Q: A threonine in one of the target's loops lies against side chains from several binder helices. The target is a thioredoxin fold domain-containing protein from Oxalobacteraceae, and the binder is a 78-residue minibinder.

Target: MEAHVKTITPERRAAIMARIEKEARGISTGSGAPNKAFVFFDPHCSYCSDLWRATHSVENQVDFVWVPVSVFGEESAAMGAVILESANPAAIMSANEESMRLSENPLAITSVPTEAALSTVESNTALMHALDPAAPIQSVPLMYYRSAKGQIEVIPGALDAGALKSALKLE

Starting binder: QNPYFVLKSMSKEDQEKIRLMLQEIQALLASGEIERGRRVYEELIRFLERKEGESDAYRITAQNVRKLMRRLENFLAQ

This is the structural model for those sequences.
């Protein structure tokens, strides 16, 4: 029965995207672009840092919100929480993703985050795994993208800049 | 060694102090108040150094804060 259901309909994808927009708590690139993407990532995930680098090529065309989750355990949750509650989340996230890209070593954690910030990462993680009942185990990075024309795409995995532009149908 | 576990060994009071001072440093640097941000950074480092004898957590935190400060300055210099 559920195993035979077609892939997610456009209406279901729209509902999923609306839920993400309401519930996900992340780090916005703040471009203000009409195309919008939510990217679930783990701070200790090297493939996530590859995607992060690739998104720079389209950051003026897509408003990215990076949603920290914990796939690799307690240290990932702590780093995500530190990023979320920092006075400059974009700078701390960029420092972490650059460290991961260059050396596969995460930014060294400098403080113990609040319980509220840890709970936010936990909620993001639960959200990511709840989005598609037919695929309850999700991997990072995971992008949900809405174009200015309303087209919604689900893009799992890391892509280089060229593949990303093609997947998002950008020039 | 799990660096997050090491940081949790500090007193709750010190954990919160460090978190708040790091937030202040970041806010001052982001607003362009570089000298004020650097003074708070130096105060935090002195605090951690004074307590290194109590636990390796303070020494490790000081090392990590120095690394973070360098990266924040490089980011904001762009």
């Amino acid at each position: 029965m559920e195993a035979h259901v077609k892939t997610i309909t456009p209406e279901r994808r729209a509902a999923i995207m609306a839920r993400i927009e309401k519930e996900a708590r992340g780090i916005s690139t703040g471009s203000g672009a009409p195309n919008k993407a939510f990217v679930f990532f783990d701070p200790h995930c090297s493939y996530c840092s590859d995607l992060w680098r690739a998104t720079h090529s389209v950051e003026n065309q897509v408003d990215f919100v990076w949603v920290p989750v914990s796939v690799f355990g307690e240290e990932s949750a702590a780093m995500g929480a530190v990023i979320l509650e920092s006075a400059n989340p974009a700078a701390i996230m960029s420092a972490n993703e650059e460290s991961m890209r260059l050396s596969e070593n995460p930014l060294a954690i400098t403080s113990v985050p609040t319980e509220a910030a840890l709970s936010t990462v936990e909620s993001n993680t639960a959200l990511m795994h709840a989005l598609d009942p037919a695929a309850p185990i999700q991997s990072v990075p995971l992008m949900y993208y809405r174009s200015a024309k309303g087209q919604i795409e689900v893009i799992p995995g890391a892509l280089d800049a060229g593949a990303l532009k093609s997947a998002l149908k950008l020039e | 060694q799990n660096p997050y576990f090491v940081l949790k060994s500090m007193s709750k009071e010190d954990q919160e102090k460090i978190r708040l001072m790091l937030q202040e440093i970041q806010a001052l640097l982001a607003s362009g108040e570089i000298e004020r941000g650097r003074r708070v950074y130096e105060e935090l480092i002195r605090f951690l150094e004074r307590k290194e004898g109590e636990s390796d957590a303070y020494r490790i935190t000081a090392q990590n804060v120095r690394k973070l400060m360098r990266r924040l300055e490089n980011f904001l210099a762009q």

How are its variants judged?

A: Every structure and binding outcome here is computed, with nothing measured. Each trial mutates the baseline, meaning the best design so far, and is compared with it. That threonine is the target's T110.

Q: What happens with Y4L and L7I, in the binder's first helix?

A: Y4 rests against target E74, A78 and V112, and L7 against target I109, T110 and S111. The variant is a far poorer predicted binder, with no reliable placement on the target. Losing the ring or moving the leucine's branch point could disturb packing, but the pair does not separate these effects.

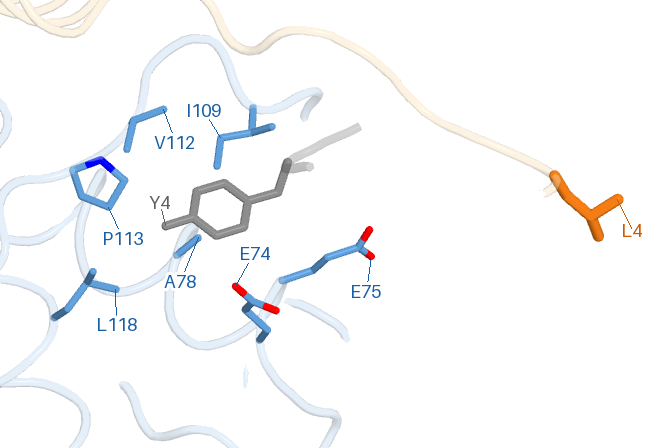
Y4L overlaid on the baseline pose, with the old side chain gray, the new one orange and target residues, including E74, A78 and V112, blue. In every panel, a dashed line is a polar contact in that particular model; the description keeps to bonds found in a majority of the models.

Q: And Q15Y, in helix 2?

A: Q15 lies against target V112. The modelled interface deteriorates sharply, and no dependable pose remains. A rigid aromatic ring may be too bulky where flexible glutamine fits.

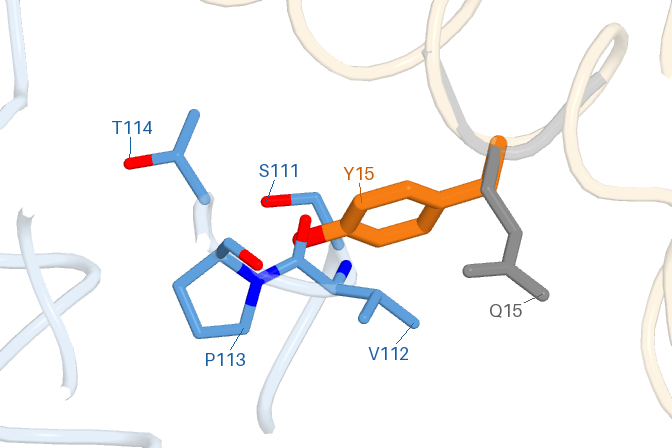
Q15Y overlaid on the baseline pose near target S111, V112 and P113.

Q: What about N2S with N64F?

A: N2, in the binder's opening loop, touches target E75. N64, in helix 4, touches target A108 and hydrogen-bonds to the backbone of I109. This is a much poorer predicted binder, without a convincing pose. Phenylalanine cannot make that hydrogen bond, a plausible cause, though N2S may contribute.

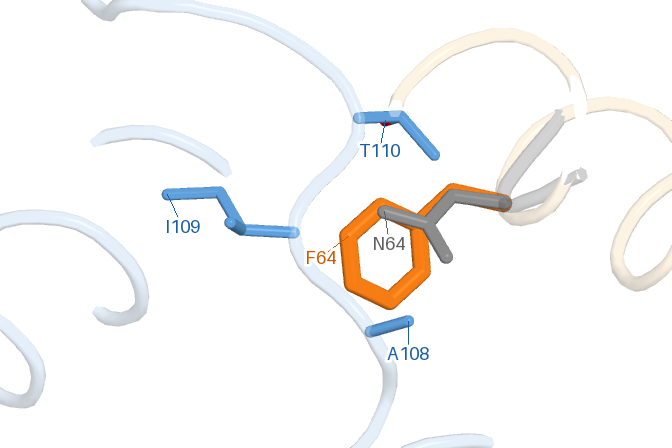
N64F overlaid on the baseline pose beside target A108, I109 and T110.

Q: How does N64I fare alongside T61Y?

A: N64 holds the target's I109 backbone, while T61, a turn earlier, only grazes target T110. The modelled interface again deteriorates severely, leaving the placement uncertain. Isoleucine also lacks a hydrogen-bonding side chain, and the tyrosine might crowd the target loop.

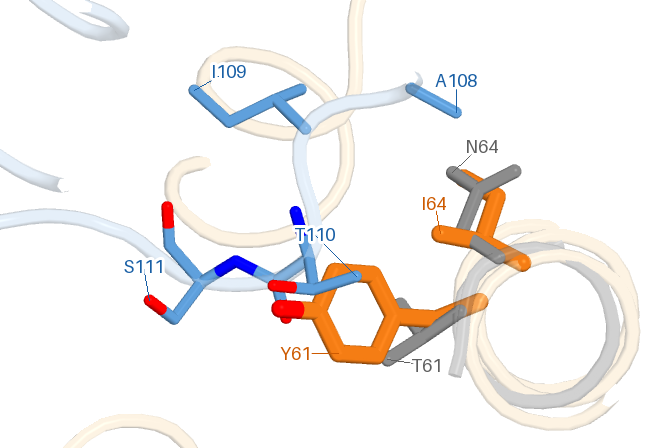
N64I and T61Y overlaid on the baseline pose along target A108 to S111.

Q: What does Y4I do alone?

A: It replaces the ring lying against target E74, A78 and V112. The result is a far poorer predicted binder that finds no trustworthy pose. Isoleucine branches right next to the backbone, which may suit neither this patch nor the start of the helix.

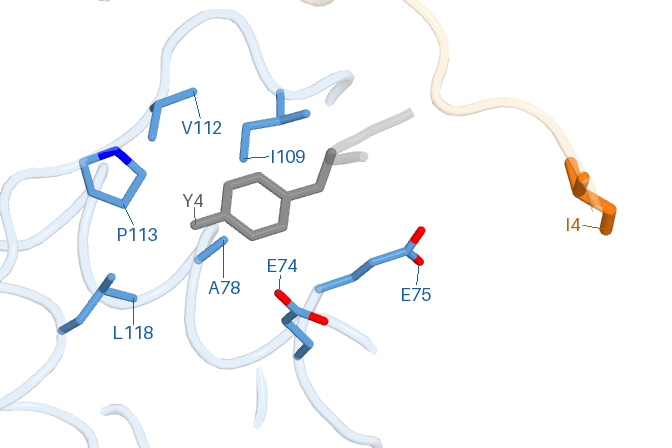
Y4I overlaid on the baseline pose near target E74, A78 and V112.

Q: And L7A alone?

A: L7 covers target I109, T110 and S111. With alanine, the modelled interface deteriorates greatly and the binder has no settled position. A methyl group probably cannot fill the space that leucine occupies against the loop.

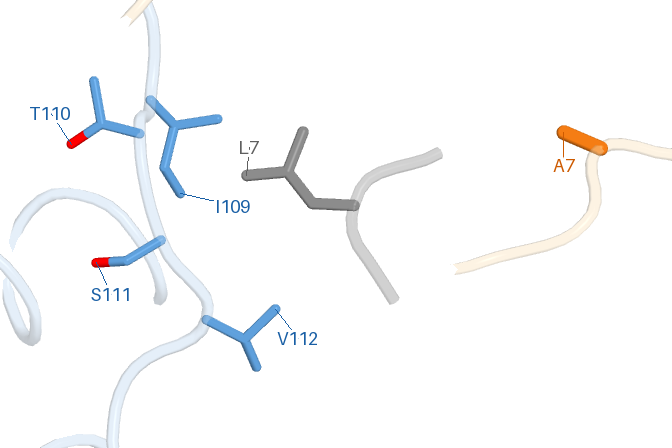
L7A overlaid on the baseline pose beside target I109 to V112.

Q: What comes of R19N with L68H?

A: R19, in helix 2, lies along target P113 and T114, and L68, in helix 4, meets target T110. The pair gives a much poorer predicted binder, with no reliable pose. Asparagine lacks arginine's reach, and histidine puts a rigid polar ring beside the threonine. Either could be responsible.

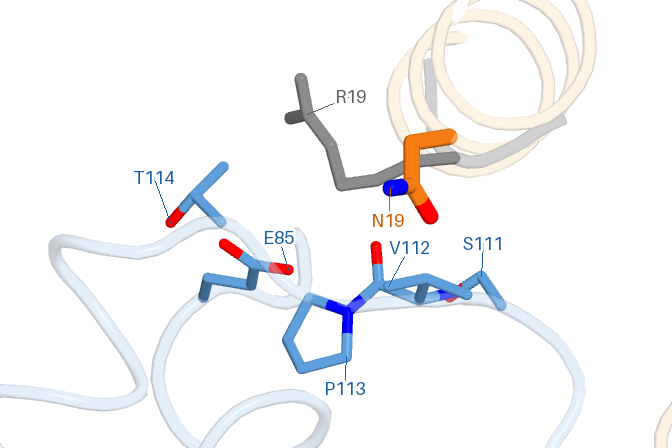
R19N overlaid on the baseline pose near target E85, P113 and T114.

Q: What about L22V, in helix 2?

A: In the starting design, which is still the baseline, L22 presses on target T110. The variant is a better predicted binder, and L22V is carried forward. Valine only brushes T110, so added contact does not explain the gain. Perhaps the shorter side chain gives the loop room to settle among the helices.

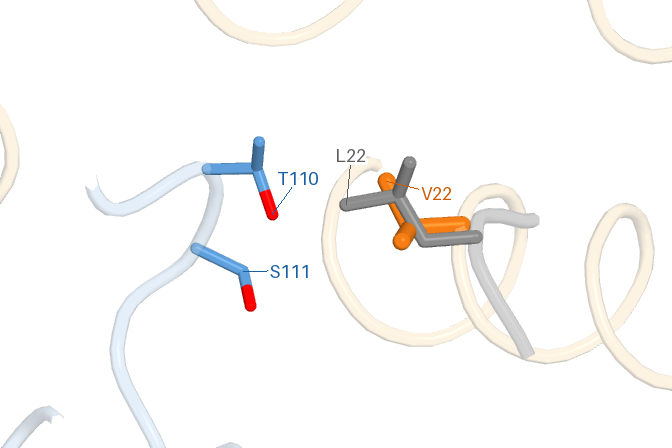
L22V beside target T110 and S111.

Q: How do F5R and A30F fare on that baseline?

A: F5, in helix 1, touches target E74, while A30, in helix 2, scarcely reaches target N88. The modelled interface improves, and both mutations stay. R5 keeps the contact with E74 and adds a salt bridge, and binder N2 gains a hydrogen bond to the same glutamate. F30 spreads over target N88, A91 and I92. A positive charge suits the acidic patch and a ring suits the largely nonpolar one, so either or both may account for the gain.

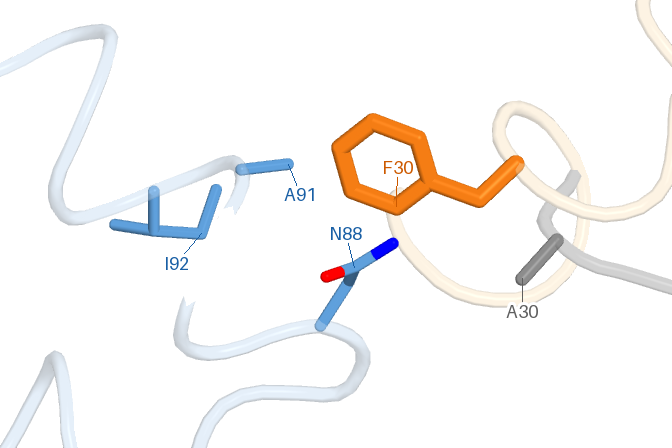
A30F beside target N88, A91 and I92.

Q: And Q26E with Q63K?

A: Q26, in helix 2, hydrogen-bonds to the target's A87 backbone and touches I92. Q63, in helix 4, has no consistent target contact. The variant is about equal as a predicted binder, so the baseline stands. E26 keeps the glutamine's contacts and K63 still has no steady partner, which may be why the new charges matter little.

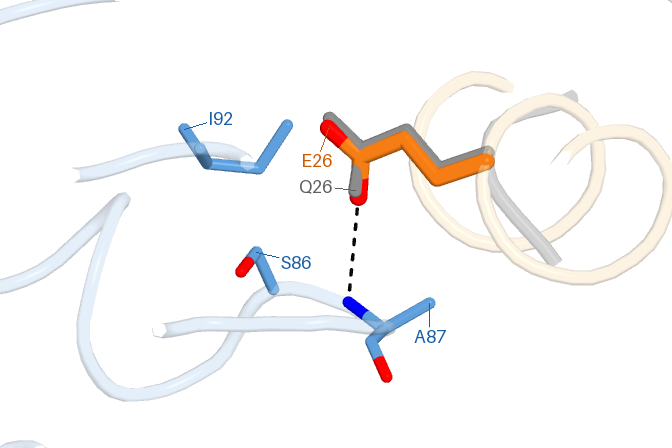
Q26E near target S86, A87 and I92.

Q: What happens with N2R and L68E?

A: N2 hydrogen-bonds to target E74 and touches E75, while L68 sits on target T110. The modelled interface holds about level, and neither mutation is kept. R2 loses the hydrogen bond and only skims E75, whereas E68 stays against T110 and hydrogen-bonds to it. Binder Y4 gains a backbone hydrogen bond to target E75 and contact with P113, but binder L7 loses target T110. The gains and losses may cancel.

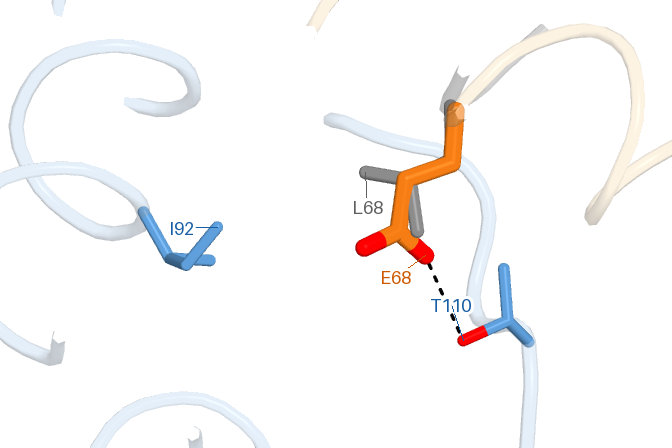
L68E near target I92 and T110.

Q: What about L7P with K67L?

A: L7 lies across target I109 to S111, and K67, in helix 4, makes only glancing contact with target A108. This is a far poorer predicted binder, lacking a credible pose. Proline is the likelier cause, since it removes leucine's bulk and tends to break helices, but K67L is not tested alone.

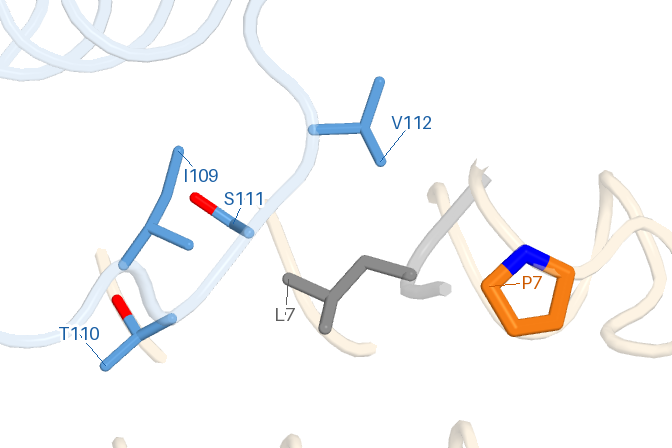
L7P overlaid on the baseline pose beside target I109 to V112.

Q: How does Y4L fare when paired with R71Q?

A: In this baseline, Y4 contacts target E74, A78, I109 and V112, and R71, in helix 4, rests on target L107. The modelled interface improves, and both mutations join the baseline. Q71 keeps L107 and hydrogen-bonds to the target backbone at P106 and A108. L4 retains the tyrosine's contacts except V112, which binder L7 picks up. Binder P3 now meets target E75 and I109, while binder N2 loses E75 and binder R5 loses its packing and salt bridge with E74.

Glutamine's amide suits exposed loop backbone and may drive the gain, though it is not isolated. Leucine evidently can serve at position 4, so the first trial's result may reflect L7I or the different surrounding sequence.

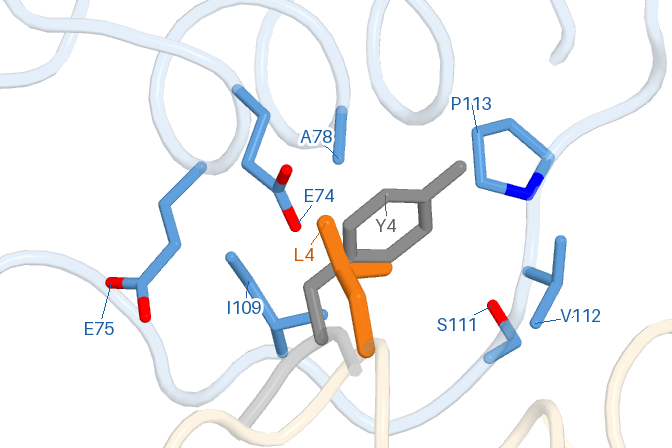
Y4L near target E74, A78, I109 and V112.

Q: And V22T with Q71M?

A: V22 lightly touches target T110, and Q71 bonds to the target's P106 and A108 backbone while resting on L107. The variant is a poorer predicted binder and is set aside. T22 gains a hydrogen bond to T110, but M71 lies against target N105 and L107 without the backbone bonds, and binder L4 loses target I109. Losing the amide may outweigh the new bond, although burying a hydroxyl at position 22 could also carry a cost.

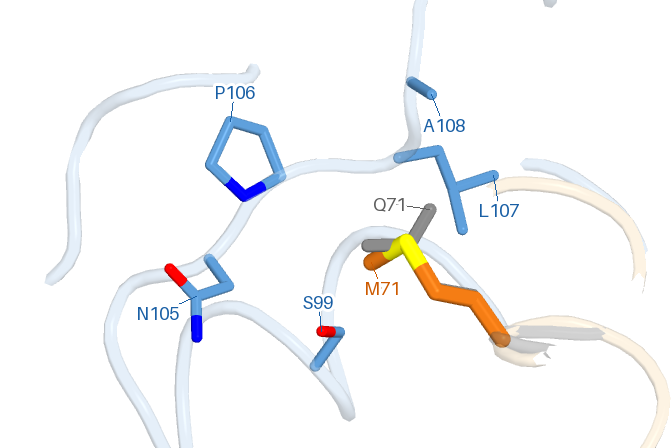
Q71M beside target N105, P106, L107 and A108.

Q: What do L7S and R19V do?

A: L7 now touches target T110, S111 and V112, and R19 touches target S111, P113 and T114. The modelled interface deteriorates drastically, with no dependable placement. Both replacements are shorter, so they probably withdraw support from neighboring parts of the same loop.

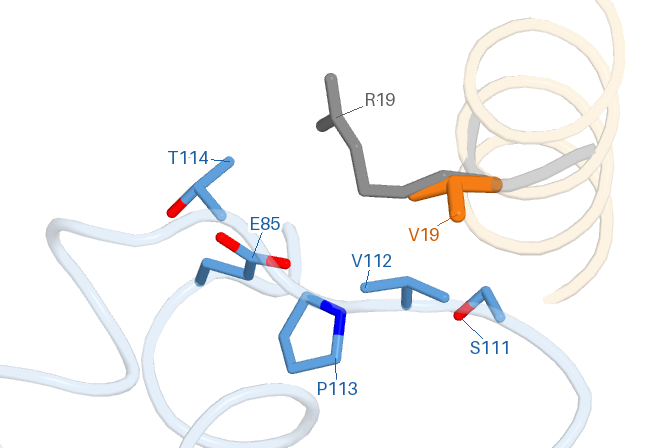
R19V overlaid on the baseline pose near target S111, P113 and T114.

Q: And L7N with I18K?

A: L7 spans target T110 to V112, while I18, in helix 2, just grazes T110. The result is a far poorer predicted binder, and the baseline is unchanged. The binder adopts a different pose, in which N7 has no steady contact and K18 hydrogen-bonds to the target's S103 backbone. Polar side chains may undo the nonpolar surface that receives the loop.

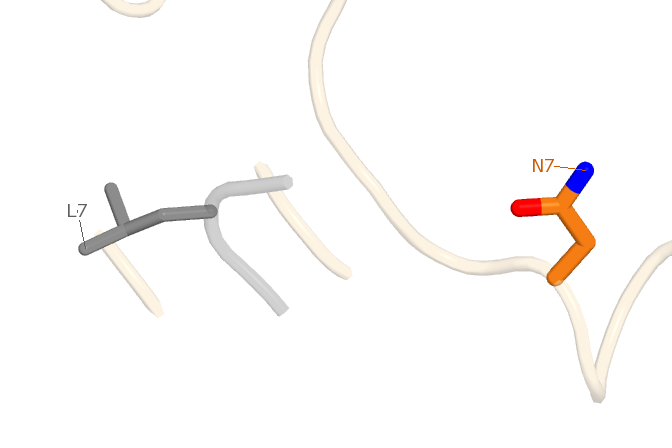
L7N with the old binder overlaid on the new pose, where no target residue is near enough to draw.

Q: Which design is best overall?

A: The one carrying Y4L, F5R, L22V, A30F and R71Q. It is a far better predicted binder than the start, with a confidently modelled interface.

Final binder: QNPLRVLKSMSKEDQEKIRLMVQEIQALLFSGEIERGRRVYEELIRFLERKEGESDAYRITAQNVRKLMRQLENFLAQ

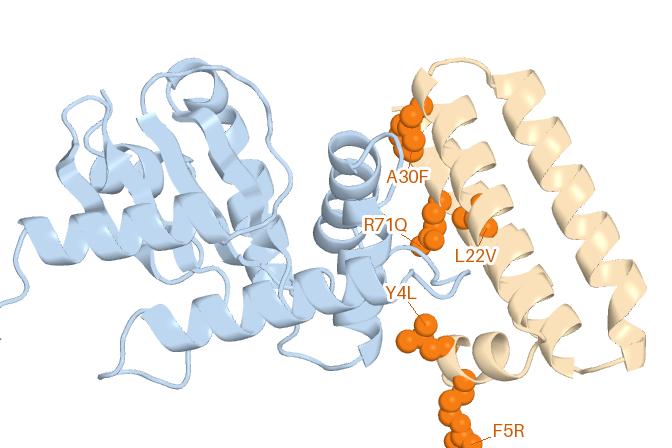
The final complex, with the target pale blue, the binder pale orange and side chains that differ from the start as orange spheres.

Q: So what does this target want from a binder?

A: The predictions favor close packing along the target loop from P106 to T114, with hydrogen bonds to its backbone. Binder L7, V65 and L68 surround target T110, with valine preferred to leucine at binder position 22. The long binder R19 reaches target P113 and T114, and the amide of binder Q71 holds the other end of that stretch. On the flanks, binder L4 meets target A78 and I109, binder F30 covers target A91 and I92, and binder F75 lies on target S94, A95 and E98. The support for L4, R19, F30 and Q71 comes from paired mutations, and F75 is never varied.

The predictions disfavor isoleucine at binder position 4, tyrosine at 15 and, in paired trials, bulky nonpolar residues at 64 or shorter ones at 19. Most consistently, they favor keeping leucine at position 7, since every variant that replaces it is a far poorer predicted binder.